# Fitting antibody loops to a DUF86 helical surface

The target, a bacterial DUF86 domain-containing protein, presents a helical surface where acidic side chains lie among arginines and small hydrophobic patches. An antibody has to cover the nonpolar parts while finding partners for the charged groups that it shields from water. Every structure and binding effect described here is computed, so experiments might show something different.

Target sequence: MPSSNPGRRLSDIIDMCDDIAAFVADMSDPAALRQDRKTFRAVERCLLIIAEAATKLGPAADALCPGIPWRDVRGLGNVIRHEYDGLDANRIWATVQEDLPPLRAACVAALEKLRH

Starting antibody Fv: VH: EVQLLESGGGLVQPGGSLRLSCAASGFTFDLYPMSWVRQAPGKGLEWVSSISSRGKATYYADSVKGRFTISRDNSKNTLYLQMNSLRAEDTAVYYCARGVASDVPNAMGMDVWGQGTTVTVSS VL: QAVLTQPASLSASPGASASLTCTLRSGINVGGYYIYWYQQKPGSPPQYLLRYYTDSNKQQGSGVPSRFSGSKDASANAGILLISGLQSEDEADYYCMIAYKASLVFGGGTKLTVL

The two are predicted to dock like this:
Amino acid sequence: MPSSNPGRRLSDIIDMCDDIAAFVADMSDPAALRQDRKTFRAVERCLLIIAEAATKLGPAADALCPGIPWRDVRGLGNVIRHEYDGLDANRIWATVQEDLPPLRAACVAALEKLRH
Amino acid sequence: EVQLLESGGGLVQPGGSLRLSCAASGFTFDLYPMSWVRQAPGKGLEWVSSISSRGKATYYADSVKGRFTISRDNSKNTLYLQMNSLRAEDTAVYYCARGVASDVPNAMGMDVWGQGTTVTVSS
Amino acid sequence: QAVLTQPASLSASPGASASLTCTLRSGINVGGYYIYWYQQKPGSPPQYLLRYYTDSNKQQGSGVPSRFSGSKDASANAGILLISGLQSEDEADYYCMIAYKASLVFGGGTKLTVL
């Protein structure tokens, strides 16, 4: 039921948030992401890793990080489904800019509790 | 409680080098991005450099790129700034700052600051 | 031209409100940026006040009174720090900051005088 190593799953989420930020560091809007297919795929892969980590956390995620919509985090693969010509770039950009920050903060708070 | 304490400032000649340290305590250091911000006498704030929580990503202001290197040792809860090829315009108080937990080193608020360490570059 | 422009000084009376502006360079739209605000008193390091993106996406710094609030003025292309109920201890330098092109960029700062 609970993850056998929730600390690792939370760390993976934090690390992927940081990787995504590095990948898009010089971009200012979703058009830049749409035009850079290599970076777009790298961001998608990071979001899938976040979704997998959330799945491996299982039901414990709600107790560790209250207020995070973990069903939606686990479902990030649906945001990334077959897109053509960058139709999902706006949605991925919004996720990166608006949804990852509170997720990162919640994972940090949870790890601080677990380690102390 | 949460504290950042800078050290390593001093007087140095142009072209010289200094290494600044920032000792962190009261929080889980390896989960937070960190930065250096400087302030020349009588002037405003200038961001110098930032580093991700794991040290994998680093960012530099154009004015210091190629001369300064930010690093961290998470086992010692310490942030560093290696400053080479120092110039008179590098004269400033250098602050260590912790990024807000929600944020990443290239887009972060800085919610905890040290008291600063003074670097003076003069011939 | 500077990425962020702040007026050098502003004066306001105790009990009144002060509205501090942080104007982005033409070609950089304020709507797409988190605006961070810091307060600095003489001889002290800066202190984080708040950040503002939208009314539903904002953050108050720890221990910062609610009389400090952020907003944006889209027509002026500016971030705004509003300080209501001004007190003498609000006399300080105020800096805005944004993340721009992998850099953190501060404005030049505004010296607020409470008379």
């Amino acid at each position: 039921m609970p993850s056998s190593n929730p600390g690792r799953r939370l760390s993976d989420i934090i690390d992927m948030c940081d990787d995504i930020a590095a990948f898009v560091a010089d971009m200012s809007d979703p058009a830049a992401l749409r035009q850079d297919r290599k970076t777009f795929r790298a961001v998608e892969r990071c979001l899938l890793i976040i979704a997998e980590a959330a799945t491996k956390l299982g039901p414990a995620a709600d107790a560790l990080c209250p207020g995070i919509p973990w069903r939606d985090v686990r479902g990030l693969g649906n945001v990334i489904r077959h897109e053509y010509d960058g139709l999902d770039a706006n949605r991925i950009w919004a996720t990166v800019q608006e949804d990852l920050p509170p997720l990162r903060a919640a994972c940090v708070a949870a790890l601080e509790k677990l380690r102390h | 409680e949460v504290q950042l304490l800078e050290s390593g400032g001093g007087l140095v000649q142009p072209g010289g080098s200094l290494r600044l340290s920032c000792a962190a305590s009261g929080f889980t250091f390896d989960l937070y991005p960190m930065s250096w911000v400087r302030q020349a006498p009588g002037k405003g704030l200038e961001w110098v450099s930032s580093i991700s929580s794991r040290g994998k990503a680093t960012y530099y202001a154009d004015s210091v790129k190629g001369r300064f290197t930010i690093s961290r040792d998470n086992s010692k809860n310490t942030l560093y700034l290696q400053m080479n090829s120092l110039r008179a315009e590098d004269t400033a108080v250098y602050y260590c700052a912790r990024g807000v937990a929600s944020d990443v080193p290239n887009a972060m608020g800085m919610d905890v600051w040290g008291q600063g360490t003074t670097v003076t570059v003069s011939s | 031209q500077a990425v962020l422009t702040q007026p050098a000084s502003l004066s306001a009376s105790p009990g009144a409100s002060a509205s501090l502006t942080c104007t982005l360079r033409s070609g950089i739209n304020v709507g797409g940026y988190y605006i961070y605000w810091y307060q600095q008193k003489p001889g002290s390091p800066p202190q984080y006040l708040l950040r503002y993106y939208t009314d539903s996406n904002k953050q108050q710094g720890s221990g910062v009174p609610s009389r400090f609030s952020g907003s944006k003025d889209a027509s002026a292309n500016a971030g705004i720090l509003l300080i209501s109920g001004l007190q003498s201890e609000d006399e300080a330098d105020y800096y805005c900051m944004i993340a721009y092109k992998a850099s953190l960029v501060f404005g030049g700062g505004t010296k607020l005088t409470v008379l």

Residues are numbered sequentially along each chain, not by an antibody scheme. Each variant is built on the running best, initially the starting Fv, and compared with it.

## 1. Heavy-chain S53D and light-chain N57D

Heavy-chain S53D with light-chain N57D gives a far poorer predicted binder. In the starting design, heavy-chain Ser53 in CDR-H2 hydrogen-bonds to target Asp18 and Arg104, while light-chain Asn57 in CDR-L2 only grazes target Glu98. The variant cannot be placed reliably on the target. Both mutations put a carboxylate near an acidic residue, so repulsion is plausible at either position.

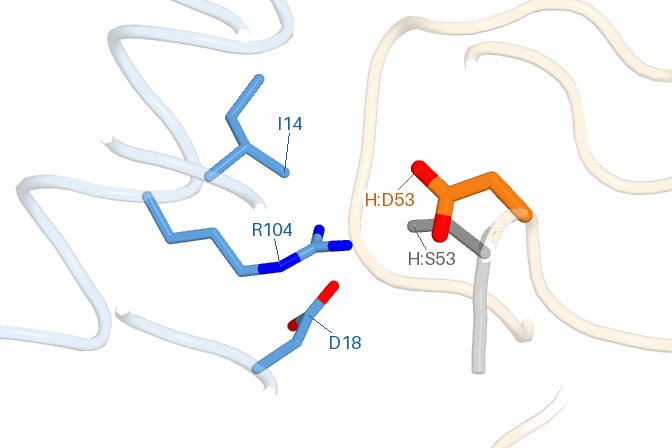
Heavy-chain S53D, with the old side chain in gray, the new one in orange and target Ile14, Asp18 and Arg104 in blue. In every panel, a dashed line is a polar contact in that particular model; the text counts only contacts that most of the models share.

## 2. Heavy-chain L31W/V104Y

With heavy-chain L31W/V104Y, predicted binding is greatly reduced. Leu31 in CDR-H1 originally rests against target Val108 and Leu111, and Val104 in CDR-H3 against target Ala21. No dependable binding arrangement emerges for the variant. The larger aromatic rings may crowd these patches, although their separate effects are unresolved.

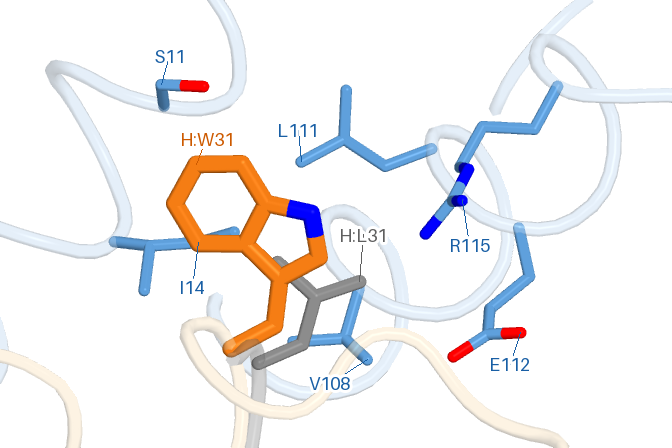
Heavy-chain L31W near target Ser11, Ile14, Val108 and Leu111.

## 3. Light-chain Y53F

Light-chain Y53F leaves predicted binding essentially unchanged and is not kept. Tyr53 in CDR-L2 has only marginal contact with target Glu98, whereas phenylalanine settles against it. Heavy-chain Ala101 also gains contact with target Ala105. The tyrosine hydroxyl appears dispensable here.

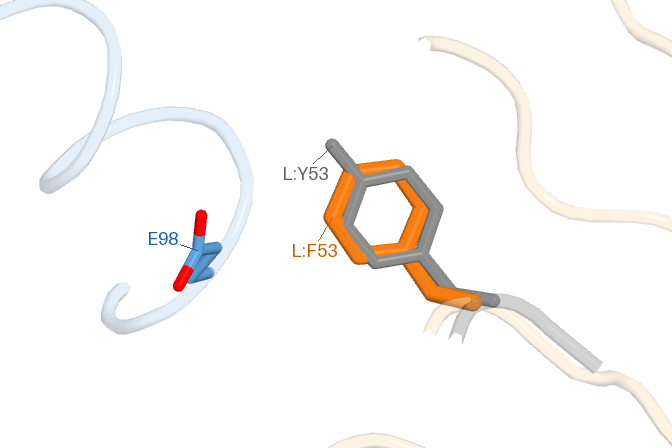
Light-chain Y53F beside target Glu98.

## 4. Heavy-chain N106P and light-chain A102S

Combining heavy-chain N106P with light-chain A102S makes little difference to predicted binding. Proline in CDR-H3 lies against target Ala25, as the asparagine does. Serine in CDR-L3 preserves the backbone-to-backbone hydrogen bond with that alanine and adds hydrogen bonds to its backbone and to target Asp26. These may only repay the cost of taking polar groups out of water. Neither mutation is kept.

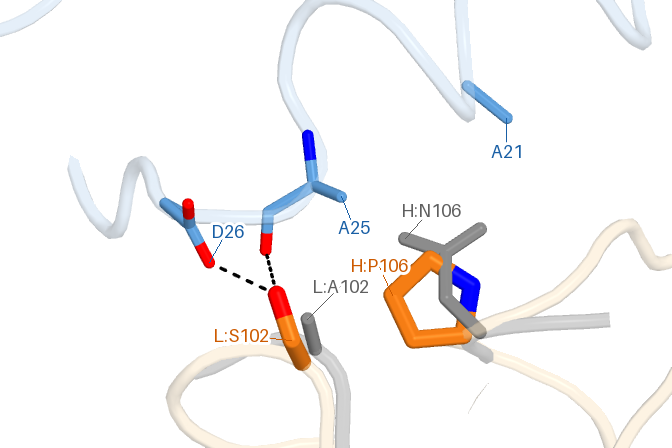
Light-chain A102S and heavy-chain N106P with target Ala21, Ala25 and Asp26.

## 5. Heavy-chain Y32P and light-chain N57V

The variant carrying heavy-chain Y32P and light-chain N57V is a much poorer predicted binder. Heavy-chain Tyr32 in CDR-H1 normally covers target Val108 and Glu112 and hydrogen-bonds to the glutamate. Proline lacks the aromatic ring and hydroxyl, and it constrains the backbone. That seems a likelier cause than replacing the peripheral light-chain Asn57, but the mutations come together and the new complex is too uncertain to interpret.

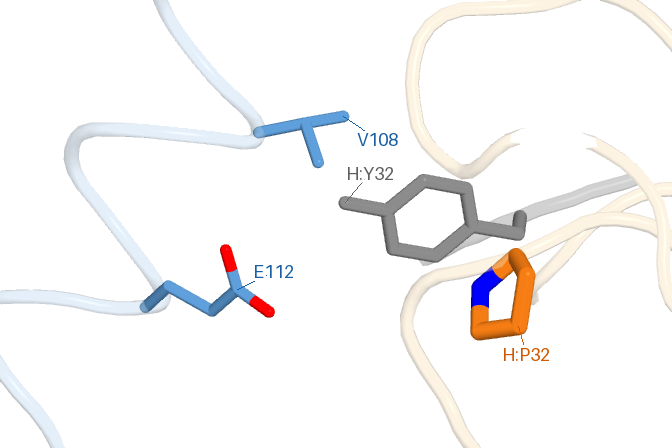
Heavy-chain Y32P with target Val108 and Glu112.

## 6. Heavy-chain A101Y and light-chain Y34E

Heavy-chain A101Y plus light-chain Y34E sharply reduces predicted binding. In the running best, Ala101 in CDR-H3 touches target Val108 and hydrogen-bonds through its backbone to target Arg104. Tyr34 in CDR-L1 hydrogen-bonds to the backbone of target Gln97. The variant has no trustworthy placement. Excess bulk at the first position, or a new negative charge near target Glu98 at the second, could be responsible.

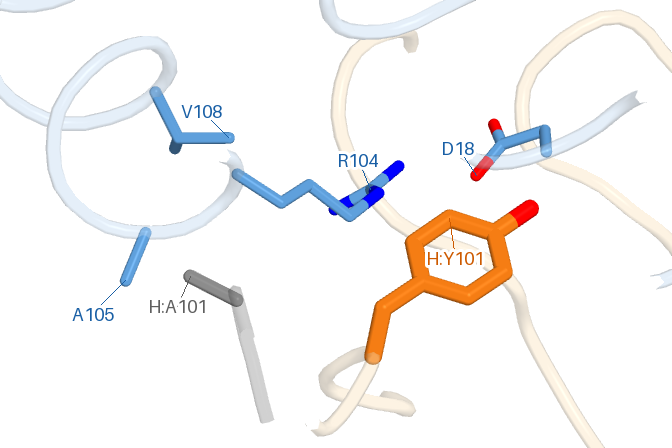
Heavy-chain A101Y, laid onto the earlier design's pose, with target Asp18, Arg104, Ala105 and Val108.

## 7. Heavy-chain A101Q and light-chain Y53N

Pairing heavy-chain A101Q with light-chain Y53N yields a poorer predicted binder. Glutamine retains the alanine's contacts and also reaches target Ala105, while light-chain Asn53 makes no lasting contact. Holding a polar amide against a nonpolar patch may be costly, though the light-chain mutation could contribute. The starting Fv remains the running best.

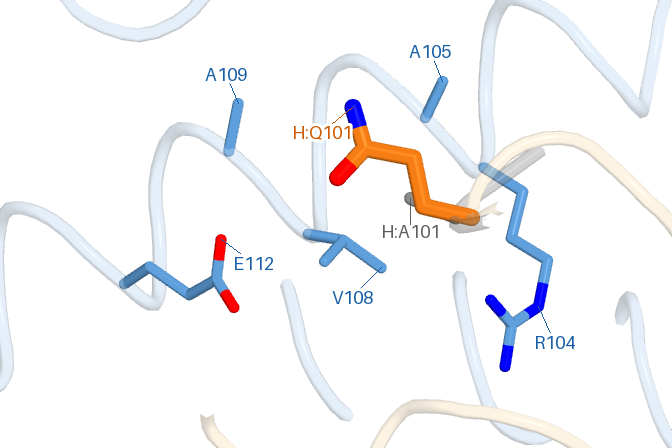
Heavy-chain A101Q among target Arg104, Ala105, Val108, Ala109 and Glu112.

## 8. Heavy-chain V100T

Heavy-chain V100T improves predicted binding and becomes the running best. Val100 in CDR-H3 has no persistent target contact, and the similarly shaped but more polar threonine just brushes target Arg104. Heavy-chain Ala101 gains contact with target Ala105, but it does so without benefit in variants 3 and 4. The contacts do not readily explain this gain.

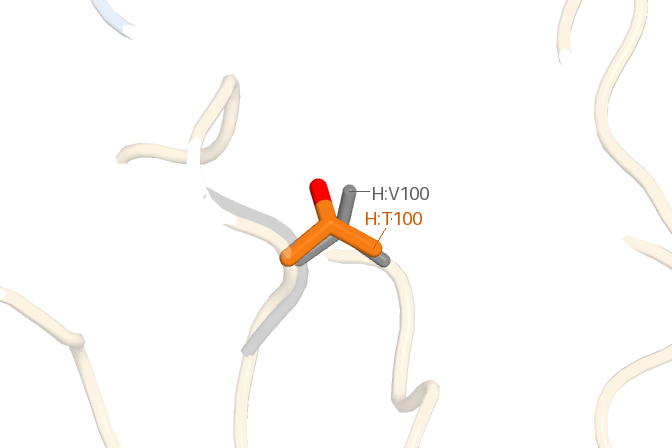
Heavy-chain V100T, with no target residue close enough to be drawn.

## 9. Heavy-chain L31W

On its own, heavy-chain L31W makes a poorer predicted binder and is set aside. Tryptophan keeps the leucine's backbone hydrogen bond to target Arg104 and its contacts with target Val108 and Leu111, and it extends to target Ser11 and Ile14. Touching more surface need not mean fitting it better, and the rigid indole may suit this patch less well than leucine.

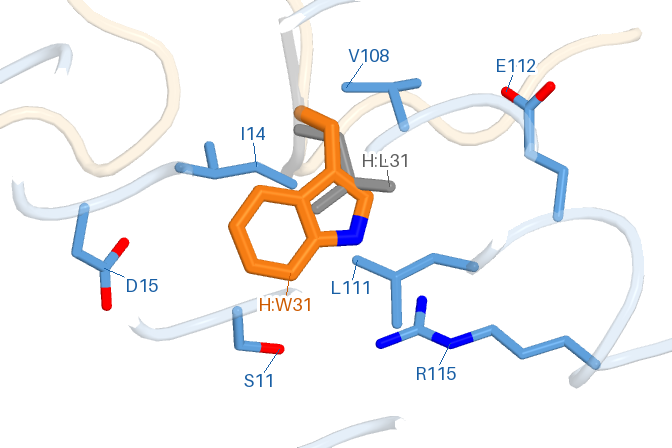
Heavy-chain L31W surrounded by target Ser11, Ile14, Asp15, Val108, Leu111, Glu112 and Arg115.

## 10. Heavy-chain N106D

After heavy-chain N106D, predicted binding is reduced, so the asparagine stays. In the running best it hydrogen-bonds to the backbone of target Ala21, whereas aspartate finds no stable partner. Proline cannot donate such a bond either, yet it is tolerated in variant 4. The likelier problem is therefore a negative charge facing an already acidic surface.

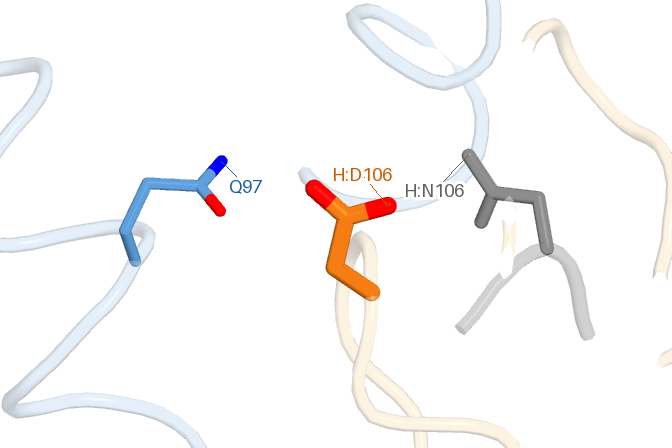
Heavy-chain N106D near target Gln97, with the old binder laid onto the new pose.

## 11. Heavy-chain T28S/A57Y

Heavy-chain T28S/A57Y is a better predicted binder, and both mutations are carried forward. Thr28 in CDR-H1 leans on target Glu112 and Arg115. Serine stays against the glutamate, adds a backbone hydrogen bond to it and also hydrogen-bonds to the arginine. In CDR-H2, Ala57 hardly reaches target Ala22, while tyrosine spans target Ala22 and Asp19 and hydrogen-bonds to the latter. Heavy-chain Leu31 also gains contact with target Arg115. Either mutation, or both, could supply the benefit.

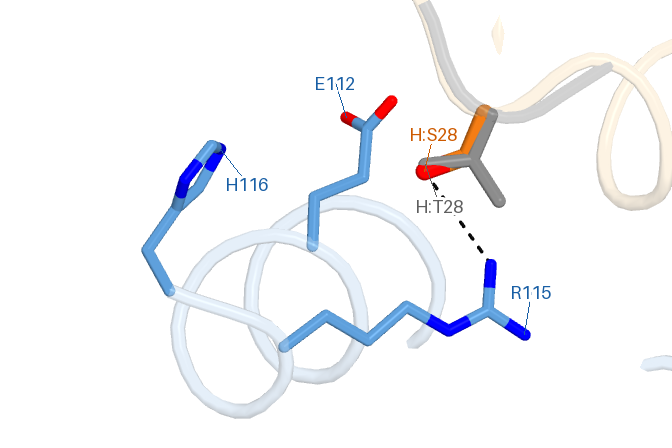
Heavy-chain T28S beside target Glu112, Arg115 and His116.

## 12. Heavy-chain K56Y/Y57R

Heavy-chain K56Y/Y57R reduces predicted binding and is dropped. Lys56 in CDR-H2 forms a salt bridge with target Asp19, but its tyrosine replacement has no consistent contact. Heavy-chain Arg57 takes over the bridge and still touches target Ala22. Among other shifts, heavy-chain Ser53 loses its hydrogen bond to target Arg104, and heavy-chain Tyr59 leaves target Ala25. Moving the charge along the loop apparently cannot replace the original lysine and tyrosine arrangement.

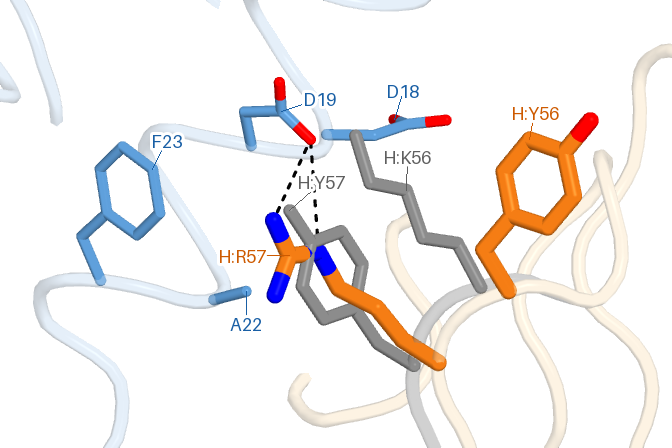
Heavy-chain K56Y/Y57R with target Asp18, Asp19, Ala22 and Phe23.

## 13. Light-chain Y53L

With light-chain Y53L, predicted binding is about the same, and the running best stands. Tyr53 now rests against target Glu98, a contact that leucine gives up. Together with variant 3, this suggests that the contact contributes little.

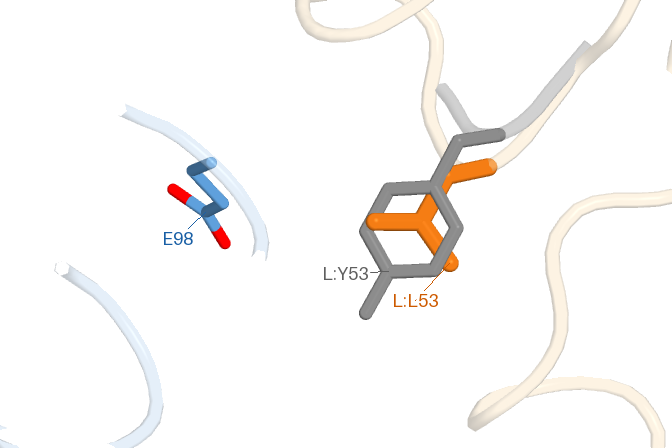
Light-chain Y53L with target Glu98.

## 14. Heavy-chain D103G

Heavy-chain D103G gives a better predicted binder and is adopted. Asp103 in CDR-H3 makes a backbone hydrogen bond to target Arg104, whereas glycine only skims target Asp18, Ala21 and Arg104. The neighboring heavy-chain Val104 exchanges target Ala21 for Cys17, Leu100 and Pro101, and heavy-chain Tyr59 loses contact with target Ala25. Removing a carboxylate near target Asp18 may relieve repulsion and let the loop settle onto nonpolar surface.

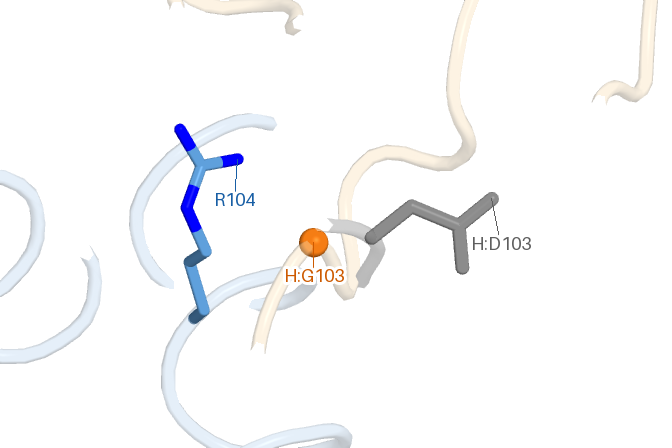
Heavy-chain D103G beside target Arg104.

## 15. Heavy-chain G103Y

Heavy-chain G103Y leaves predicted binding roughly level, so glycine is retained. Tyrosine lies against target Asp18 and Arg104, but other CDR-H3 contacts lapse: Val104 with target Cys17, Ala107 with target Pro101, and the Asn106 hydrogen bond to target Gln97. Since such different residues fare alike, the gain in variant 14 probably reflects losing aspartate more than acquiring glycine's small size or flexibility.

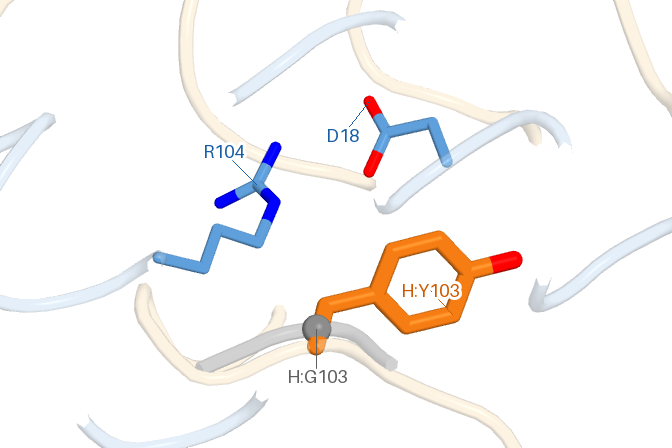
Heavy-chain G103Y with target Asp18 and Arg104.

## What this target wants from a binder

The overall best is variant 14, which carries heavy-chain T28S/A57Y/V100T/D103G. It is a far better predicted binder than the start, with a confidently modelled interface.

Final sequence: VH: EVQLLESGGGLVQPGGSLRLSCAASGFSFDLYPMSWVRQAPGKGLEWVSSISSRGKYTYYADSVKGRFTISRDNSKNTLYLQMNSLRAEDTAVYYCARGTASGVPNAMGMDVWGQGTTVTVSS VL: QAVLTQPASLSASPGASASLTCTLRSGINVGGYYIYWYQQKPGSPPQYLLRYYTDSNKQQGSGVPSRFSGSKDASANAGILLISGLQSEDEADYYCMIAYKASLVFGGGTKLTVL

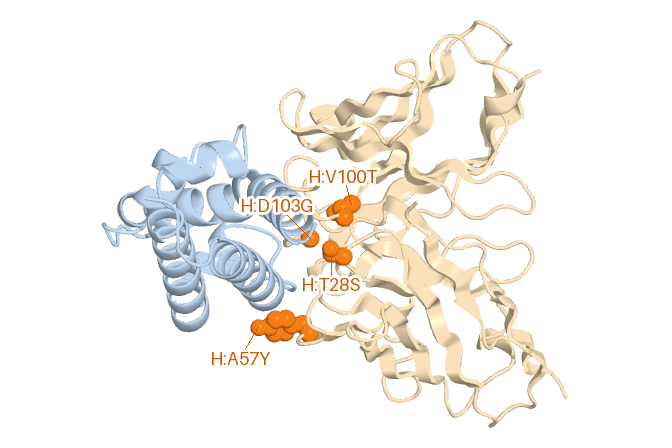
The whole final complex, with the target in pale blue, the binder in pale orange and the side chains that differ from the start as orange spheres.

The predictions favor an interface carried mainly by the heavy chain. In CDR-H1, aliphatic Leu31 and aromatic Tyr32 cover the patch around target Val108, while Ser28 and Asp30 give polar partners to target Glu112 and Arg115. CDR-H2 meets target Asp15, Asp18 and Asp19 with the positive charges of Arg54 and Lys56 and the hydroxyls of Ser53 and Tyr57.

In CDR-H3, the favored pattern is threonine at 100, a small alanine at 101 and uncharged residues at 103 and 106, with nonpolar Val104 and Pro105 against the target helices. Light-chain Tyr34 and Ala102 hydrogen-bond to the target backbone, while light-chain position 53 tolerates phenylalanine or leucine.

The predictions argue against aspartate at heavy-chain 103 or 106 and tryptophan at heavy-chain 31. Paired mutations warn, less conclusively, against other new carboxylates near the target's acids, proline at heavy-chain 32, larger residues at heavy-chain 101 or 104, and moving the positive charge from heavy-chain 56 to 57.